The target was a Clostridium peptide maturation system acyl carrier-related protein, or possibly one domain of it: MKDKKIIREKLLDILSNKYKRNIDKKENIWDLNLLGKAIRMEPSDLLCFFFDIEKQFNITISEEDIVKGKIKTVNTITEVIYKQCI

The starting binder was a nanobody (VHH): QVQLVESVGGLVQPGDSLRLSCAASGPEELLNRLAWFRQVPGKEREFVSHIYSVGITKYADSVEGRFTISRDSAKRTVYLQMNTLAPEDTAAYYCAALRKRTGNSSFLERVDSWGQGTLVTVSS

All structures and binding outcomes were computed, not measured. Numbering is sequential along each chain, without an antibody scheme.

The site comprised helical residues around target Asp3–Lys10 and Tyr82–Cys85, the Phe57–Thr60 stretch, and the terminal Ile86. In the starting model, the binder's CDR2 lay against the helices, all three CDRs reached target Asn58, and CDR3 also met target Lys83 and Ile86. Each candidate was built from, and compared with, the best design so far, called the working design.

## Candidate 1: K100L

K100L appeared detrimental to predicted binding. In CDR3, Lys100 had hydrogen-bonded to target Asn58 and rested against Asn58 and Ile59. With leucine, no reliable complex was modelled. The shorter, nonpolar side chain probably suited this partly polar loop poorly. Lysine was kept.

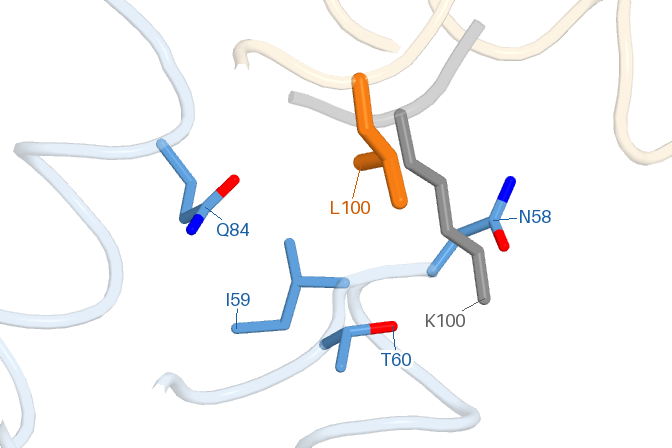
K100L is shown near target Asn58, Ile59, Thr60 and Gln84, with the old side chain gray, the new one orange and target residues blue. Only one of the repeated predictions is pictured each time, with dashes for its possible hydrogen bonds; the text goes by what most predictions agree on, which may be fewer bonds.

## Candidate 2: R33M

Predicted binding strength for R33M was lower than for the working design. Arg33, in CDR1, had hydrogen-bonded to the backbone of target Asn58. Methionine's side chain cannot donate such a bond, which may explain why the variant's placement was uncertain. Arginine stayed.

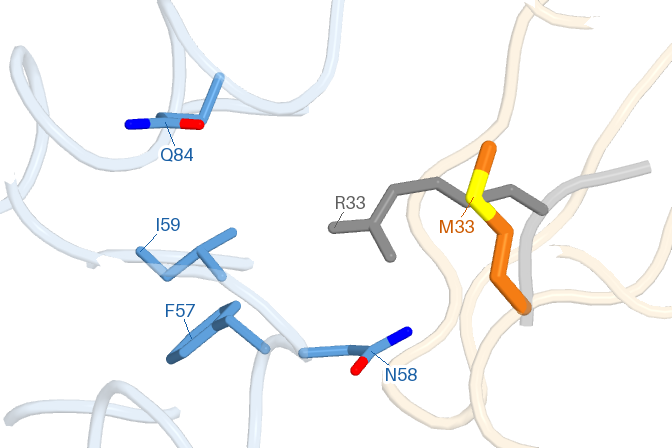
R33M is shown near target Phe57, Asn58, Ile59 and Gln84.

## Candidate 3: K100Y

K100Y was read as a probable loss in computed affinity. No dependable binding arrangement replaced the lysine's contacts with target Asn58 and Ile59. Tyrosine can hydrogen-bond, so the two substitutions together suggested a need for lysine's flexible reach or charge. The edit was dropped.

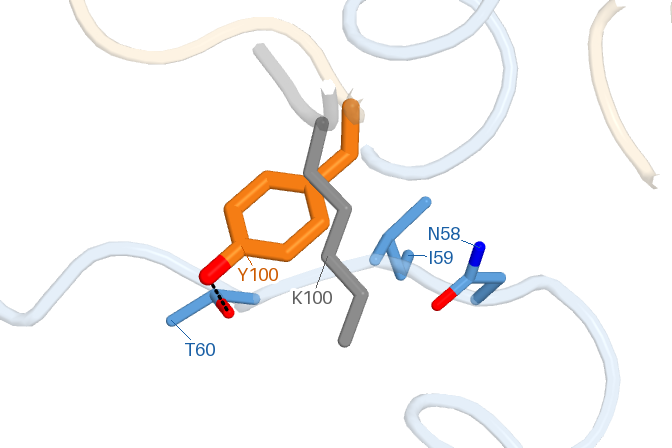
K100Y is shown near target Asn58, Ile59 and Thr60.

## Candidate 4: N32H/T57N

Relative to the working design, N32H/T57N was predicted to favor complex formation. His32 in CDR1 lay against target Asn58, as asparagine had, and CDR2 position 57 still only grazed target Asp3. Binder Arg33 gained a further hydrogen bond to Asn58, while contact with target Phe57 passed from binder Tyr52 to Val54. Neither edit could be credited alone, and both were carried forward.

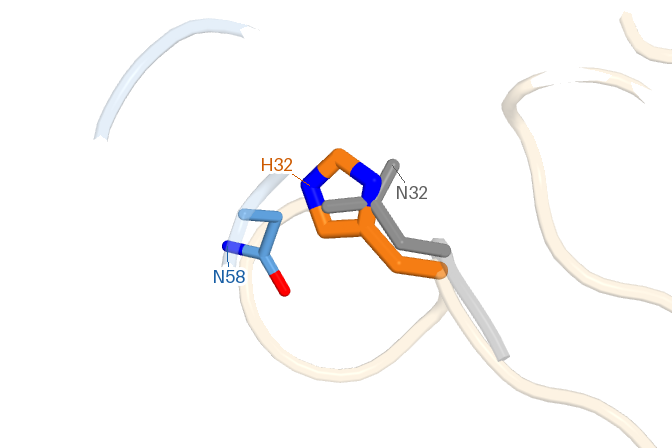
N32H is shown beside target Asn58.

## Candidate 5: Y52N

The Y52N binder was expected to bind much more avidly than the working design. Tyr52, in CDR2, had hydrogen-bonded to the backbone of target Phe57 and leaned on Cys85, whereas asparagine merely brushed Cys85. However, binder His32 gained a hydrogen bond to target Asn58, and binder Ile56 reached target Ile6 and Tyr82, although binder Arg101 lost a bond to the Ile86 backbone. Removing the bulky ring plausibly let CDR2 settle more closely. Y52N was adopted.

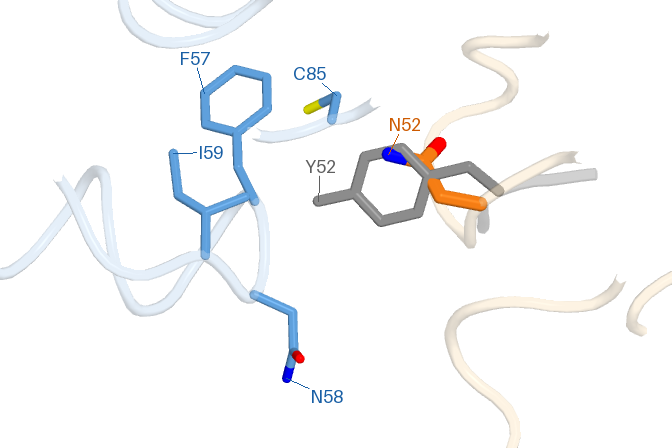
Y52N is shown near target Phe57, Asn58, Ile59 and Cys85.

## Candidate 6: I56E

Next to the working design, I56E bound far worse in the prediction. Ile56, in CDR2, had nestled among target Asp3, Ile6, Ile7, Tyr82 and Cys85. Glutamate yielded no trustworthy complex, probably because it brought negative charge to a largely hydrophobic patch bordered by an aspartate. Isoleucine was retained.

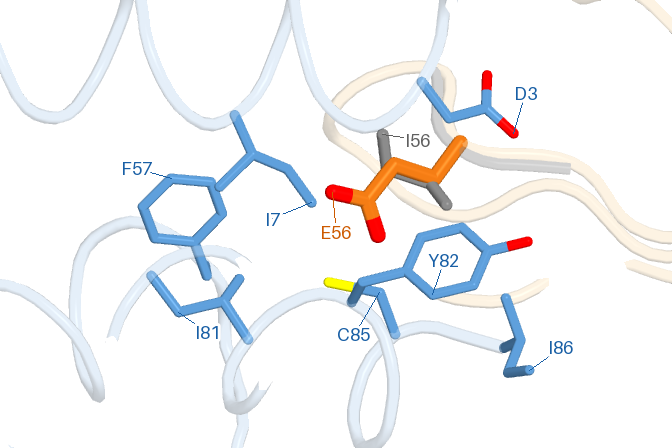
The I56E variant is overlaid on the earlier design's pose, near target Asp3, Ile7, Phe57, Ile81, Tyr82, Cys85 and Ile86.

## Candidate 7: R101K/R110A

R101K/R110A, both in CDR3, appeared harmful to modelled binding. Lys101 kept arginine's hydrogen bond to the target Lys83 backbone, added one to the Ile86 backbone and touched Gln84. Ala110 gave up Arg110's bond to the Ile86 backbone and made no lasting contact. Binder His32 and Arg33 also lost their hydrogen bonds to target Asn58, perhaps outweighing the new contacts. The two edits' effects could not be separated, and neither was kept.

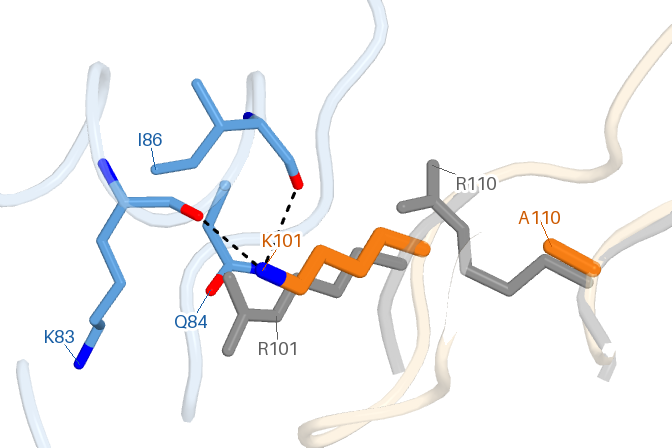
R101K/R110A is shown near target Lys83, Gln84 and Ile86.

## Candidate 8: F107Y

Computed binding strength for F107Y was higher than for the working design. Both rings at this CDR3 position rested on target Ile86, and the backbone of binder Arg101 gained a hydrogen bond to target Gln84. The hydroxyl had no evident target partner, so any benefit from it was probably indirect. Tyr107 was carried forward.

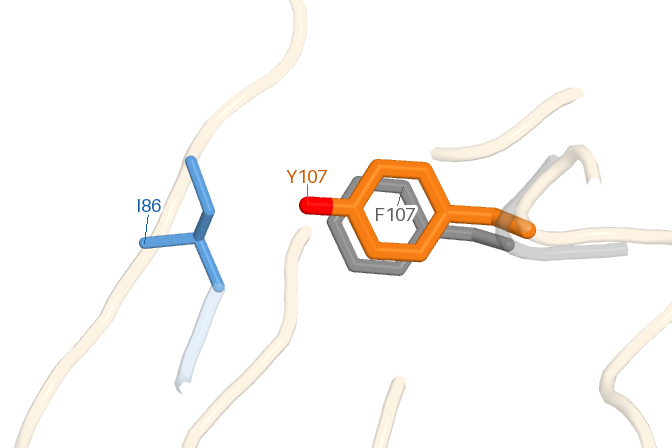
F107Y is shown beside target Ile86.

## Candidate 9: V54I

V54I probably made no real difference to predicted affinity. Both side chains at this CDR2 position lay against target Lys10 and Phe57, and the extra carbon found no new partner. Valine remained.

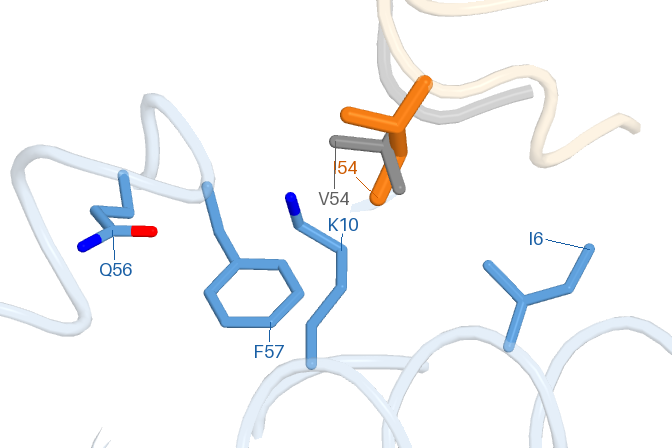
V54I is shown near target Ile6, Lys10, Gln56 and Phe57.

## Candidate 10: N57T

Relative to the working design, N57T seemed to favor formation of the modelled complex. It restored the original CDR2 threonine. Either residue hydrogen-bonded to target Asp3 through its own backbone, so the contacts did not explain the gain. The result hinted that N32H had driven the improvement in candidate 4, although the background had since changed. Thr57 was adopted.

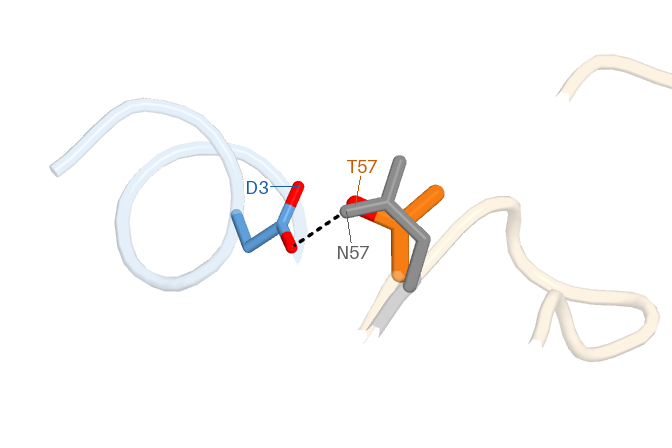
N57T is shown beside target Asp3.

## Candidate 11: I56V

The I56V binder was expected to bind about as avidly as the working design. Valine kept contact with target Asp3, Ile7, Tyr82 and Cys85 but fell short of Ile6, and binder Val54 lost contact with target Lys10. A smaller β-branched hydrophobic residue apparently sufficed. Ile56 stayed in place.

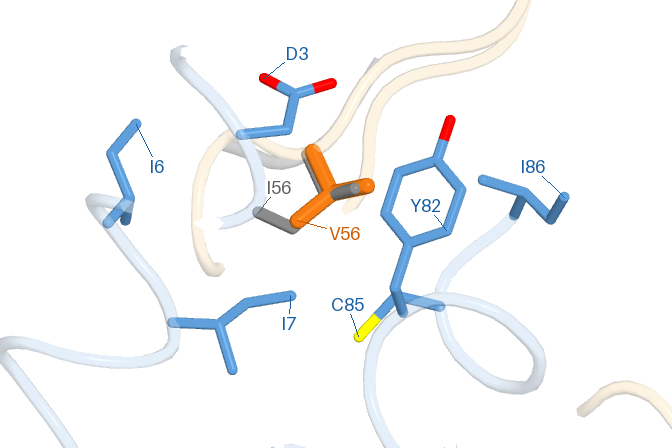
I56V is shown among target Asp3, Ile6, Ile7, Tyr82, Cys85 and Ile86.

## Candidate 12: I56M

Next to the working design, I56M was predicted to bind far worse. Methionine touched the same target residues as valine, so losing Ile6 could hardly explain the drop. Binder Thr57, however, lost its backbone hydrogen bond to target Asp3. The longer, unbranched side chain may have displaced the loop, suggesting that shape mattered alongside hydrophobicity. The edit was discarded.

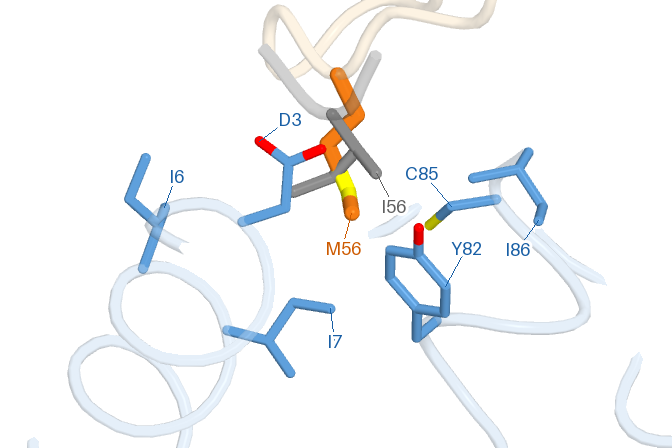
I56M is shown among target Asp3, Ile6, Ile7, Tyr82, Cys85 and Ile86.

## Candidate 13: I56N

I56N appeared strongly detrimental to computed binding. The variant could not be placed reliably on the target. Asparagine is near isoleucine in size and uncharged, so this result suggested that even a neutral polar group was unwelcome beside target Ile6, Ile7 and Tyr82. Isoleucine was again retained.

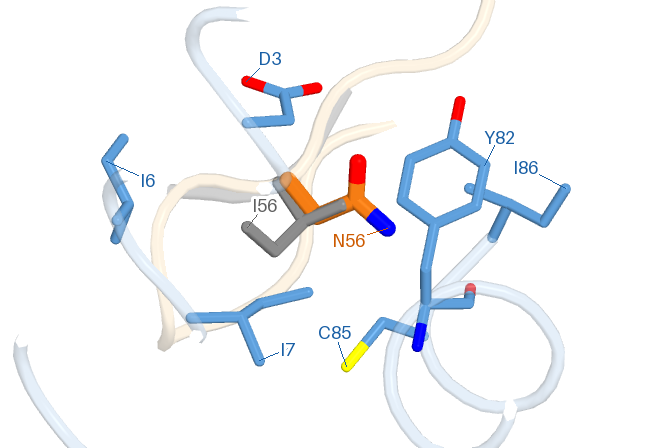
The I56N variant is overlaid on the earlier design's pose, near target Asp3, Ile6, Ile7, Tyr82, Cys85 and Ile86.

## Candidate 14: Y107D

Predicted binding strength for Y107D was roughly level with the working design. Aspartate only skimmed target Ile86, on which tyrosine had rested. The ring contact therefore seemed dispensable, and the position may simply have preferred some polarity to phenylalanine. Tyr107 was kept.

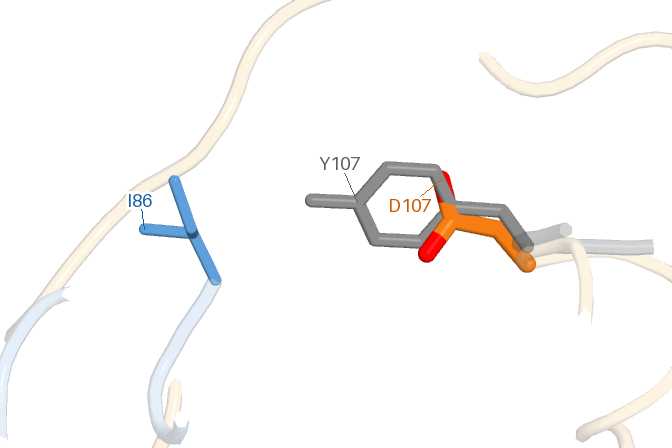
Y107D is shown beside target Ile86.

## Candidate 15: R110G

R110G was read as a likely loss in modelled affinity. Glycine abandoned the hydrogen bond to the target Ile86 backbone. Binder Arg33 and Arg101 both took up bonds to that backbone, and Arg101 touched target Gln84, but Arg33 lost its bonds to target Asn58. This echoed candidate 7 and suggested that Arg110, by engaging Ile86, helped keep Arg33 on Asn58. Arg110 stayed.

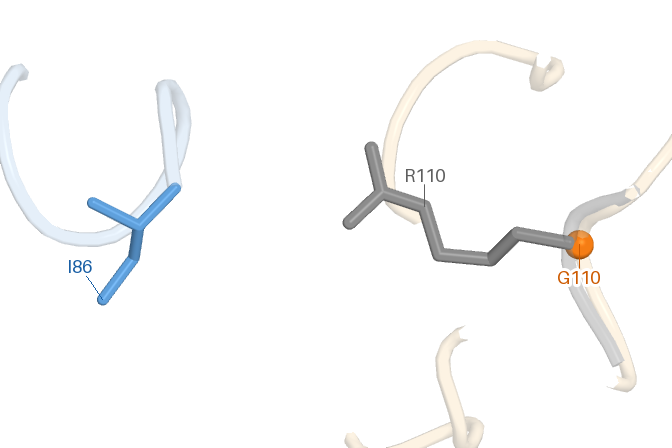
R110G is shown near target Ile86.

## Candidate 16: R33E

Relative to the working design, R33E was predicted to strongly disfavor complex formation. Glutamate still hydrogen-bonded to target Asn58 but lost arginine's bond to its backbone. Binder His32 lost its bond to Asn58, and binder His50 and Val54 parted from target Ile86 and Lys10, respectively. New bonds from binder Ser53 to the target Gln56 and Phe57 backbones, and from binder Lys100 to target Thr60, evidently did not compensate. Like methionine, glutamate cannot donate a side-chain hydrogen bond to a backbone carbonyl, a plausible shared cause. The edit was not kept.

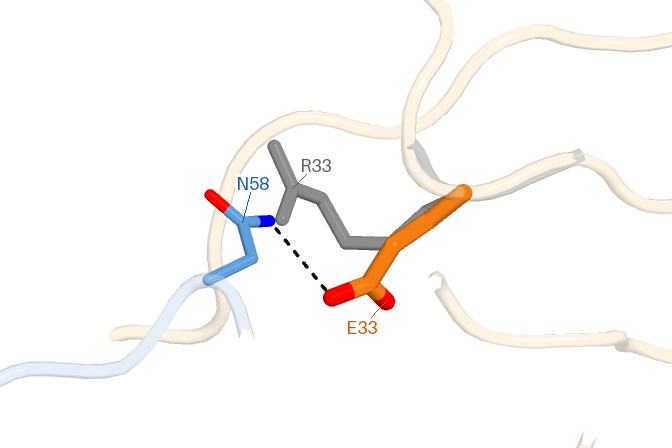
R33E is shown beside target Asn58, with the old binder overlaid on the new pose.

## Final design and site preferences

The best design overall was candidate 10, which differed from the start by N32H/Y52N/F107Y: QVQLVESVGGLVQPGDSLRLSCAASGPEELLHRLAWFRQVPGKEREFVSHINSVGITKYADSVEGRFTISRDSAKRTVYLQMNTLAPEDTAAYYCAALRKRTGNSSYLERVDSWGQGTLVTVSS

Its interface was modelled with confidence, and its predicted binding was far better than that of the starting nanobody.

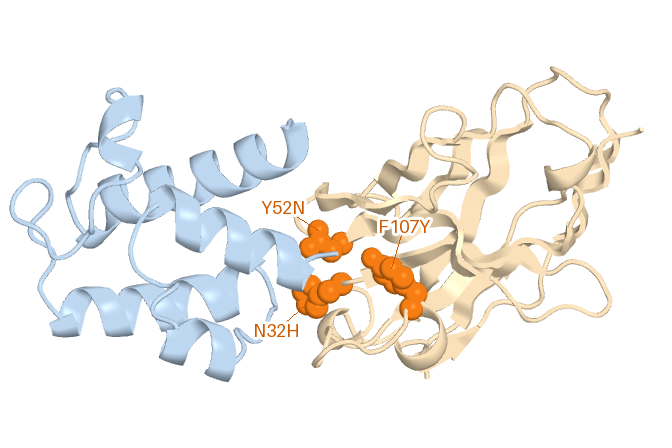
The whole final complex is shown with the target pale blue, the binder pale orange and side chains that differ from the start as orange spheres.

The predictions favored a compact, β-branched hydrophobic residue, isoleucine or valine, at binder position 56, facing the patch around target Ile7, Tyr82 and Cys85. Glutamate, asparagine and methionine were all strongly disfavored there. Nearby, the models preferred asparagine to bulky tyrosine at binder position 52 and threonine to asparagine at 57, and accepted valine or isoleucine at 54.

Around target Asn58, they favored polar partners: binder Arg33 for the backbone bond, flexible Lys100 alongside, and probably His32. Methionine or glutamate at 33, and leucine or tyrosine at 100, were substitutions to avoid.

At the target's C-terminal end, the predictions favored keeping binder Arg110 on the Ile86 backbone, with tyrosine or aspartate acceptable at 107. Extra contacts elsewhere did not rescue candidates that lost Arg33's hold on the target Asn58 backbone.